The target is the molybdopterin synthase sulfur carrier subunit from Sulfurihydrogenibium; the sequence may be one domain of it.

Target sequence: MKVKVLYFSQVKDKVGKNEEEIEFEGKTLKDLVDVLVNKYPHIEDILKRSMFAVNESYETMDYNLQDNDIIAIIPPVSGG
Starting nanobody, numbered sequentially along the chain shown: EVQLVESGGGLVQAGGSLRLSCVASGITLGDGGLAWYRQPPGNERDWVATIYKTLTFYADSVKGRFTVSRDNAKNTLYLQMNSLEPEDTATYYCWDDDNDIWGQGTLVTVSS

Modelled complex:
Amino acid sequence: MKVKVLYFSQVKDKVGKNEEEIEFEGKTLKDLVDVLVNKYPHIEDILKRSMFAVNESYETMDYNLQDNDIIAIIPPVSGG
Amino acid sequence: EVQLVESGGGLVQAGGSLRLSCVASGITLGDGGLAWYRQPPGNERDWVATIYKTLTFYADSVKGRFTVSRDNAKNTLYLQMNSLEPEDTATYYCWDDDNDIWGQGTLVTVSS
């Protein structure tokens, strides 16, 4: 399966890119998050606190992804 | 001076509509993510909506009722809020990810 991931705020800064196509074996948003943690271990903690929107809507970890889905990672607001 | 200024807030009855504006001055709104957040009284600031290029994303609580958009000619980000509920009462802030700046907020109060 291939999806597009959009990175914002501190996730974007730590990954070093705005968007990325990810090809992976799996079905769920949880499976994608596991791939991202494996690829970028240093963002695991912020991903755990982030919200995920798939194709315009917030979704839970057991949401079934489809090929060419677009996932936006919305990290928590930094204090300020 | 570089700033984002929100406007369009006010008192509205439940079921009503408001359109919020966020005008950038001293900068051009970024091509990265632009977002609306809200802070209900006595609570933390919560994500509402994001626009990235032509793609839009919404918190579950506002999906189908709110629409985020931008007008580059006016250097402005918008939030159209329909079917407002008392739970939407909050100070609304705009955020520009590329420029790492917040607006000062506009208060929305929804009464029953």

Every structure and every verdict on binding below is computed, not measured, and any of them may be mistaken.

Q: The starting design is the first running best. In its CDR2, what happens with two substitutions together, L to I at position 55 and F to N at position 57?

A: The pair is predicted to be strongly harmful, so the starting design stays the running best. Before the change, the binder's L55 rests on the target's I70, while F57 covers L6, A53, E56, I70 and A72. Afterwards, neither new residue can be placed with confidence. A likely reason is that polar N57 is a poor replacement for an aromatic ring on a largely greasy patch, though the pair doesn't separate the two effects.

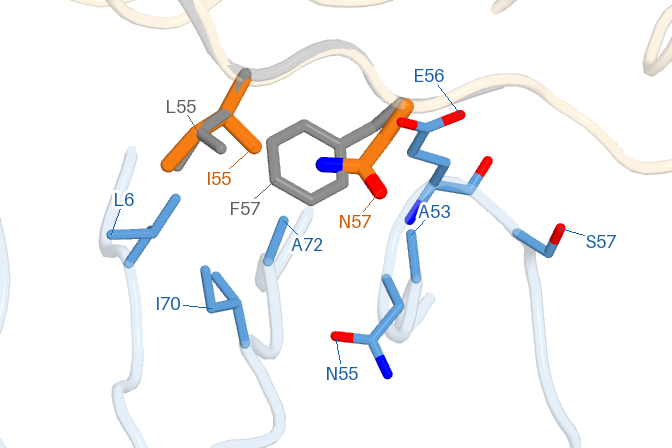
The substitutions F57N and L55I laid onto the earlier design's pose, with old side chains in gray, new ones in orange and target residues, including L6, A53, I70 and A72, in blue. The close-ups each come from a single predicted structure, whose polar contacts are dashed; the discussion ignores those that don't recur across predictions.

Q: What if the same two positions take large aromatic residues instead, L to W at 55 and F to Y at 57?

A: This variant is favored by the calculation and becomes the running best. W55 now reaches the target's L6 and E56 as well as I70. Y57 keeps A53, E56 and A72 and adds F8 and I74, though it gives up L6 and I70. Some contacts elsewhere are lost, including K63's hydrogen bond to the target's S57. The gain probably reflects broader aromatic cover over the hydrophobic strands, but credit can't be divided between the two substitutions.

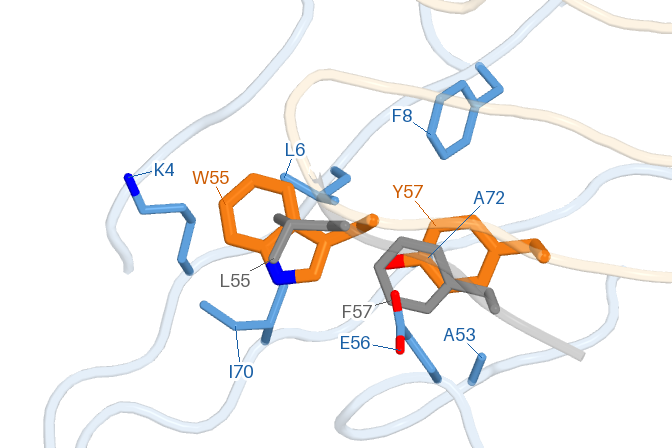
The substitutions F57Y and L55W beside the target's L6, F8, A53, E56, I70 and A72.

Q: In CDR1, G33 only grazes the target's F8. What does a substitution of G to D at position 33 do?

A: It is predicted to be harmless, with no clear gain, so it isn't carried forward. D33 does make new contacts: it lies against F8, forms a salt bridge with the target's K12, and hydrogen-bonds to N18 and to the backbone of S9. At the same time, the binder's D97 loses its hydrogen bonds to S9 and K12, and D98 loses one to N18. The new polar contacts may simply be paying for the old ones.

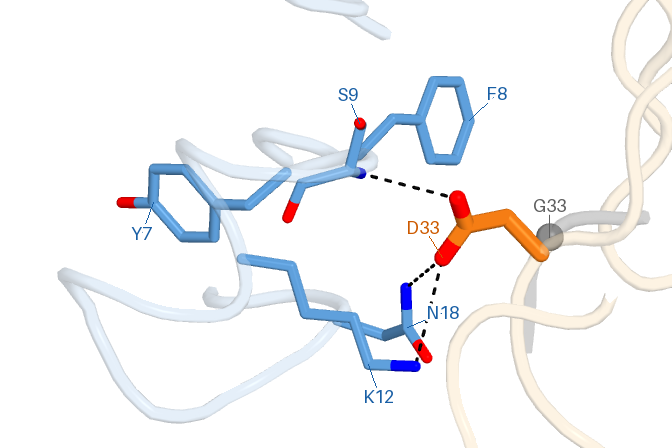
The substitution G33D near the target's F8, S9, K12 and N18.

Q: D100, in CDR3, has no steady partner on the target. What follows from reversing its charge, D to K at position 100?

A: The substitution is predicted to boost binding, and it joins the running best. K100 forms a salt bridge with the target's D13. There are costs: K100 also sits near K12, which has the same charge, and D97's salt bridge with K12 is lost. The likeliest explanation is that the new attraction to D13 outweighs both.

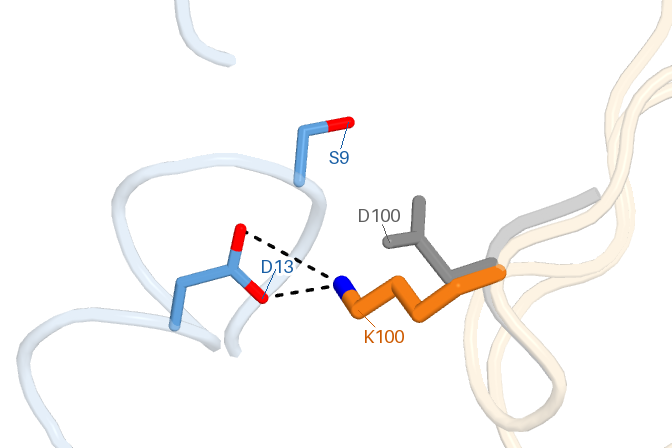
The substitution D100K near the target's S9 and D13.

Q: G32, next door in CDR1, barely meets the target's N18. Does a substitution of G to N at position 32 help it take part?

A: The calculation disfavors it by a wide margin, and the running best is unchanged. Yet N32 does engage, lying against N18 while its backbone hydrogen-bonds to K12. D97 regains a salt bridge with K12, while Y52 loses its packing against E19 and gains a hydrogen bond to the backbone of N18. These contacts don't explain so large a predicted loss.

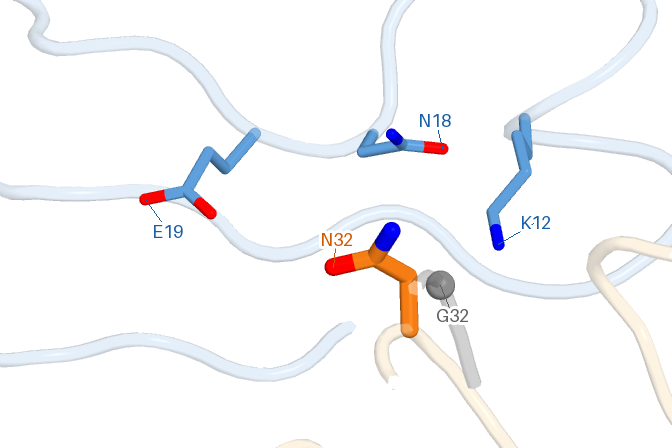
The substitution G32N near the target's K12, N18 and E19.

Q: What if position 32 goes from G to M while position 57 goes from Y to S?

A: Together they are predicted to diminish binding severely, and neither is kept. Y57 had been spread over the target's L6, F8, A53, E56, A72 and I74; S57, like M32, has no reliable placement. Serine is too small to cover that surface, which may explain much of the loss, but M32 could contribute too.

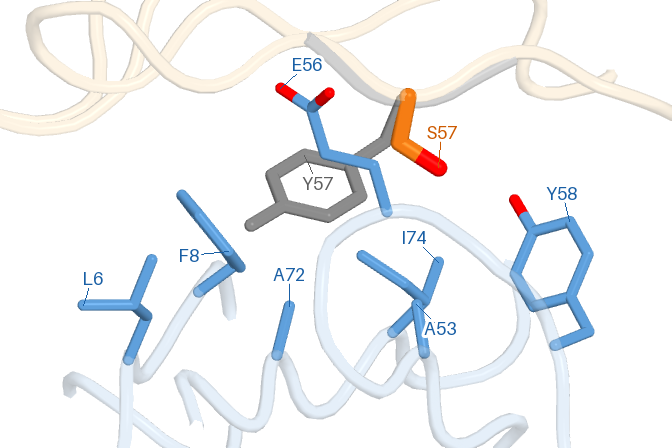
The substitution Y57S laid onto the earlier design's pose, among the target's L6, F8, A53, E56, A72 and I74.

Q: Y52, in CDR2, touches the target's L6, F8, N18 and E19 and hydrogen-bonds to E19. What becomes of a variant with Y to E at position 52 and W to Y at position 95, in CDR3?

A: It is predicted to be very harmful, and the running best stands. Neither new side chain settles into a trustworthy position. E52 would bring a negative charge towards the target's E19, a plausible source of repulsion. W95 only skimmed S9 beforehand, so its contacts say little about its share.

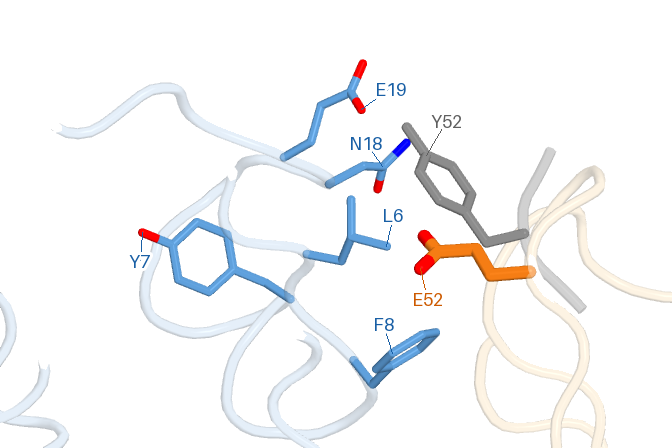
The substitution Y52E near the target's L6, F8, N18 and E19.

Q: Could a larger aromatic serve at position 52, with Y to W there and K to S at position 53?

A: This variant is strongly disfavored by the calculation and is set aside. The running best has K53 in a salt bridge with the target's E19 and Y52 hydrogen-bonded to the same residue; the model offers no dependable pose for either replacement. Serine carries no charge to pair with E19, which may matter, but the effect of W52 can't be told apart from it.

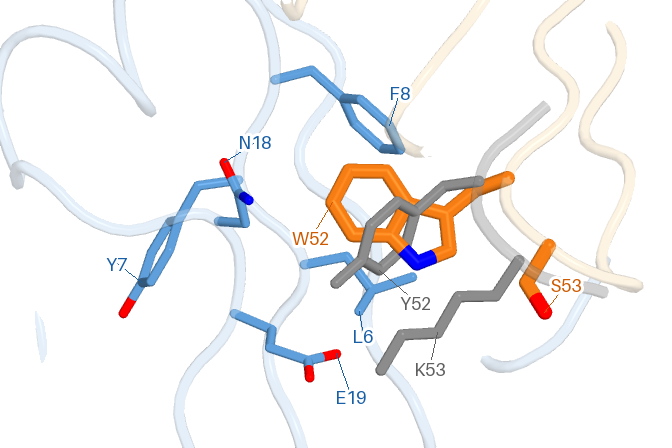
The substitutions Y52W and K53S near the target's L6, F8, N18 and E19.

Q: What do Y to F at position 58 and D to P at position 97 do together?

A: They are predicted to be markedly harmful, so both are dropped. The backbone of the binder's Y58 had bonded to the target's own Y58. D97 had packed against K12, with hydrogen bonds to the backbone of S9 and, through its own backbone, to K12. Neither replacement is placed with confidence. Proline lacks aspartate's negative charge beside K12, a possible reason, though F58 changed at the same time.

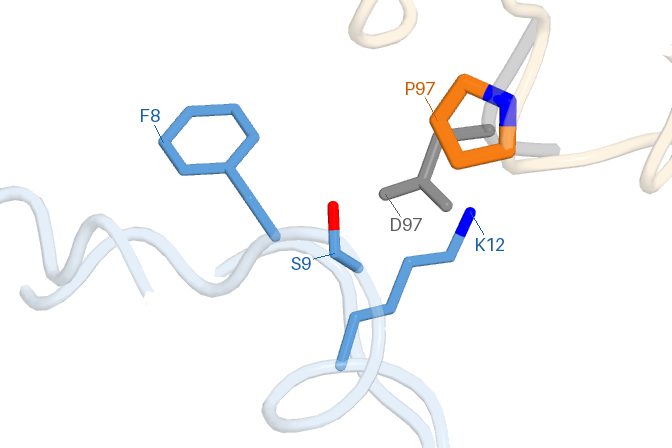
The substitution D97P laid onto the earlier design's pose, near the target's F8, S9 and K12.

Q: Suppose position 97 keeps its charge, D to E, while position 52 goes from Y to D?

A: The outcome is again predicted to be far worse than the running best, which doesn't change. The contacts of Y52 with L6, F8, N18 and E19, and those of D97 with S9 and K12, have no reliable successors. D52 is small and negative where an aromatic ring had met E19, so repulsion is a reasonable suspect. The longer E97 isn't cleared by this result.

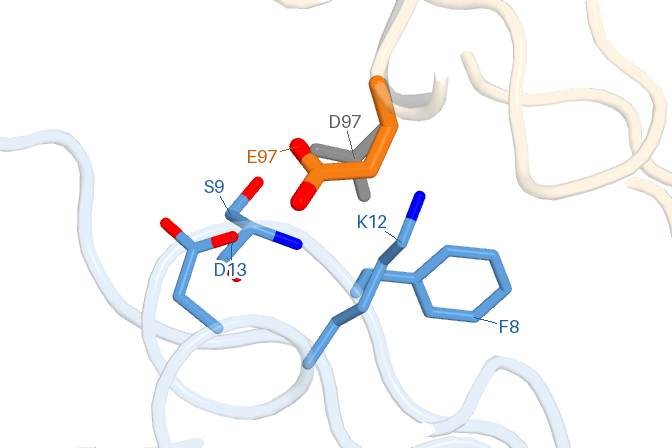
The substitution D97E laid onto the earlier design's pose, near the target's F8, S9, K12 and D13.

Q: What happens when G becomes W at position 32 and Y becomes I at position 52?

A: The pair is predicted to be harmless, about level with the running best, and isn't adopted. I52 keeps only L6 from the old tyrosine contacts, and K53 loses its salt bridge with E19. In exchange, W32 covers N18 and E19, and its backbone hydrogen-bonds to K12, while D97 regains a salt bridge with K12. The large W32 may be making up for the smaller residue at 52.

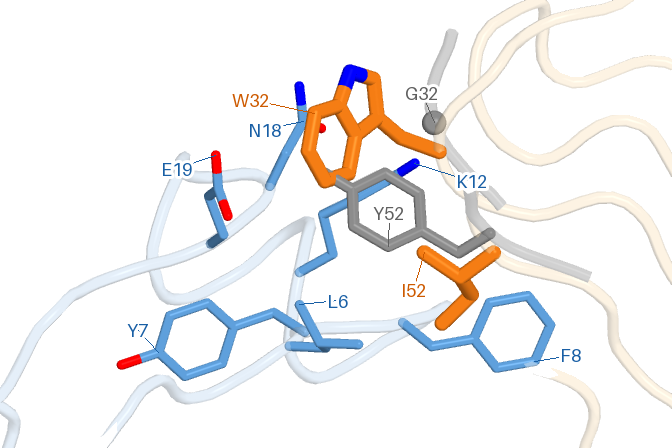
The substitutions Y52I and G32W near the target's L6, K12, N18 and E19.

Q: With K100 now in place, how does G to D at position 33 fare alongside L to Q at position 34?

A: The pair is predicted to be helpful and becomes the running best. D33 lies on the target's F8 and forms a salt bridge with K12; D97 also gains a salt bridge with K12, while losing its hydrogen bonds to S9 and K12. Position 34 has no steady target contact before or after. Added negative charge around K12 is a likely contributor, but G33D alone was roughly neutral on an earlier background, so Q34's part stays open.

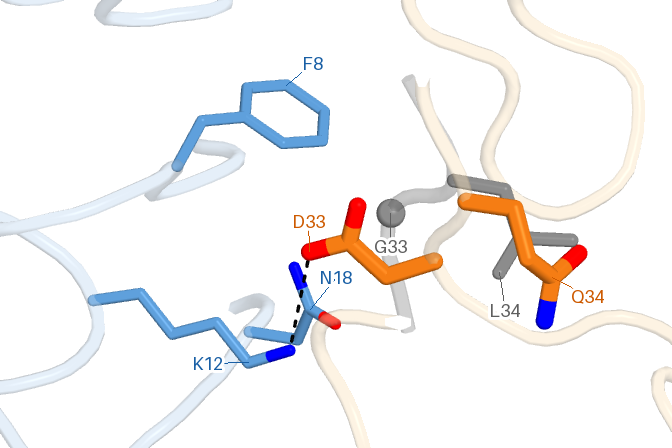
The substitutions G33D and L34Q near the target's F8, K12 and N18.

Q: What do Y to M at position 52 and K to F at position 100 do?

A: They are predicted to weaken binding greatly, and the running best holds. K100's salt bridge with the target's D13 and Y52's broad contacts both give way to uncertain placements. Phenylalanine has no charge to offer D13, which may be part of the cause; M52 may be another.

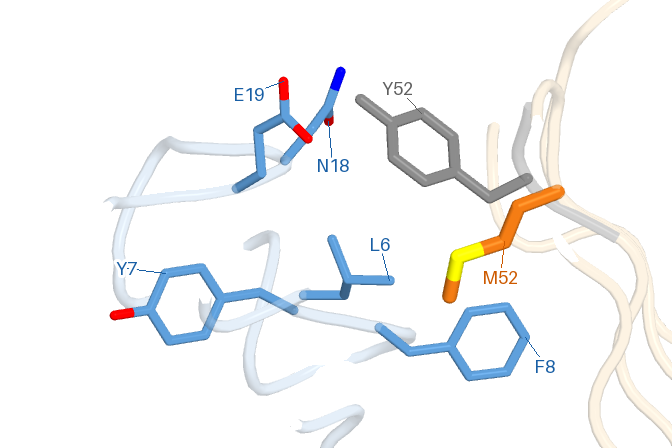
The substitution Y52M near the target's L6, F8, N18 and E19.

Q: And T to G at position 50 with Y to R at position 57, both in CDR2?

A: The calculation disfavors this variant heavily, and it goes no further. T50 had packed on the target's F8, and Y57 on F8 and its hydrophobic neighbors. Neither G50 nor R57 is confidently positioned. A charged arginine probably suits that greasy surface badly, but the loss of T50's side chain could also count.

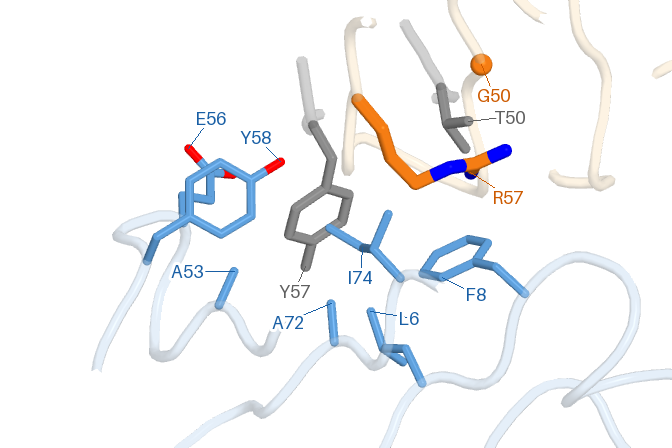
The substitutions Y57R and T50G near the target's L6, F8, A53, E56, A72 and I74.

Q: What if T becomes N at position 50 and Y becomes M at position 52?

A: A large predicted loss follows, and the running best is kept. T50's contact with F8 and Y52's contacts with L6, F8, N18 and E19 are no longer modelled with confidence. Methionine can't supply tyrosine's hydrogen bond to E19, one possible reason, though N50 is equally untested by itself.

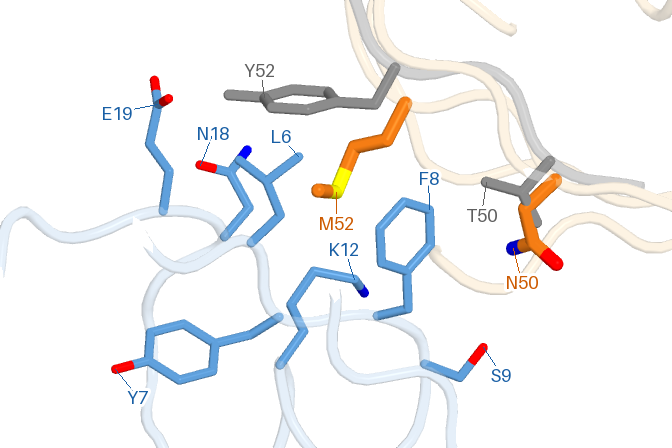
The substitutions Y52M and T50N near the target's L6, F8, N18 and E19.

Q: How does the running best respond to D to N at position 33 with T to A at position 50?

A: The pair is predicted to be severely harmful and is rejected. A50 still packs on the target's F8. N33 also keeps F8 and gains a hydrogen bond to N18, but the salt bridge with K12 is gone. That lost charge pairing is the plainest candidate, although the two substitutions weren't separated.

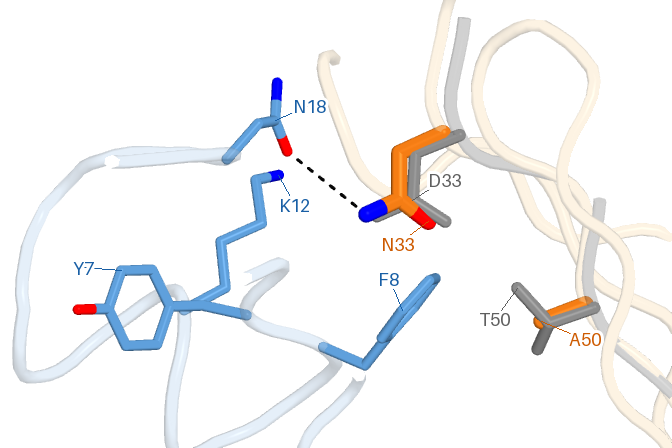
The substitutions D33N and T50A near the target's F8, K12 and N18.

Q: Last in CDR2, what does T to P at position 54 do?

A: It is predicted to be harmless, giving no reason to replace the running best. Both T54 and P54 merely brush the target's E56. D33 picks up a hydrogen bond to N18, without a clear predicted benefit. With so little contact at position 54, a small effect is unsurprising.

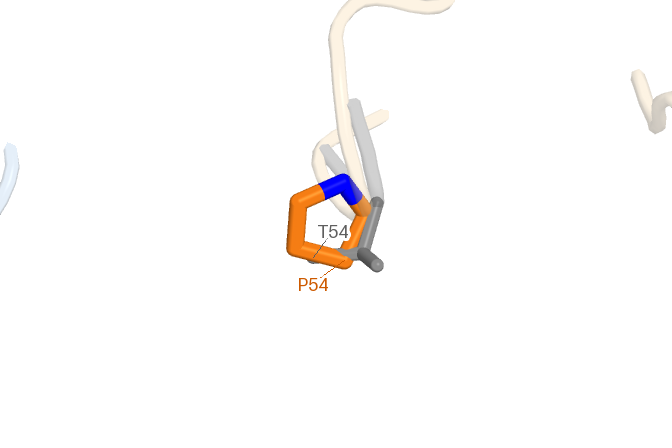
The substitution T54P, with no target residue close enough to be drawn.

The overall best is therefore the variant that added D33 and Q34 to W55, Y57 and K100; it is predicted to be far better than the starting design.

Final design: EVQLVESGGGLVQAGGSLRLSCVASGITLGDGDQAWYRQPPGNERDWVATIYKTWTYYADSVKGRFTVSRDNAKNTLYLQMNSLEPEDTATYYCWDDDNKIWGQGTLVTVSS

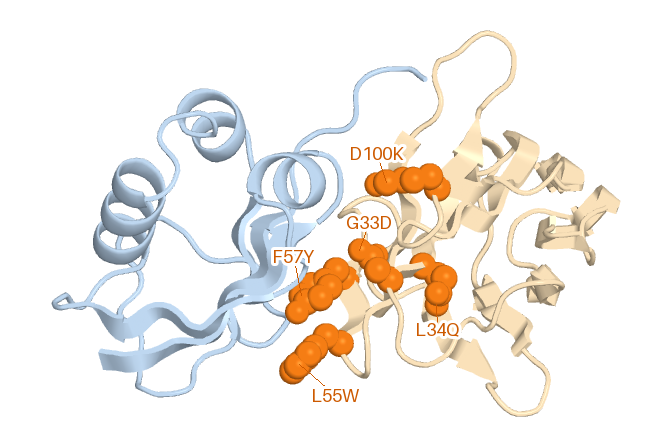
The whole final complex, with the target in pale blue, the binder in pale orange and the side chains that differ from the start as orange spheres.

Q: What, then, does this target want from a binder?

A: The predictions favor broad aromatic cover over its hydrophobic strands, framed by well-matched charges. At 57, keep a large aromatic: N, S and R all appear in strongly disfavored pairs. W at 55 accompanies the gain from Y57, so its own share is unknown. At 52, tyrosine is the cautious choice, since E, D, W and M all sit in failing pairs; isoleucine is tolerated only alongside W32.

Around the target's K12, the predictions favor acids at 33 and 97, with D98 also pairing there. D33 helps only in company with Q34, and the evidence for D97 comes from pairs. Lysine at 100, facing D13, has the clearest support, because that gain came from a single substitution. K53 suits E19, though its loss was tested only together with W52. T50 is best left alone, as every change there belongs to a failing pair.

Avoid asparagine at 32, which is strongly disfavored even alone, for reasons the contacts don't show. Avoid, too, placing polar or charged side chains on the greasy patch under 57, or removing the charges that answer K12 and D13. Position 54 appears free to vary, at least to proline.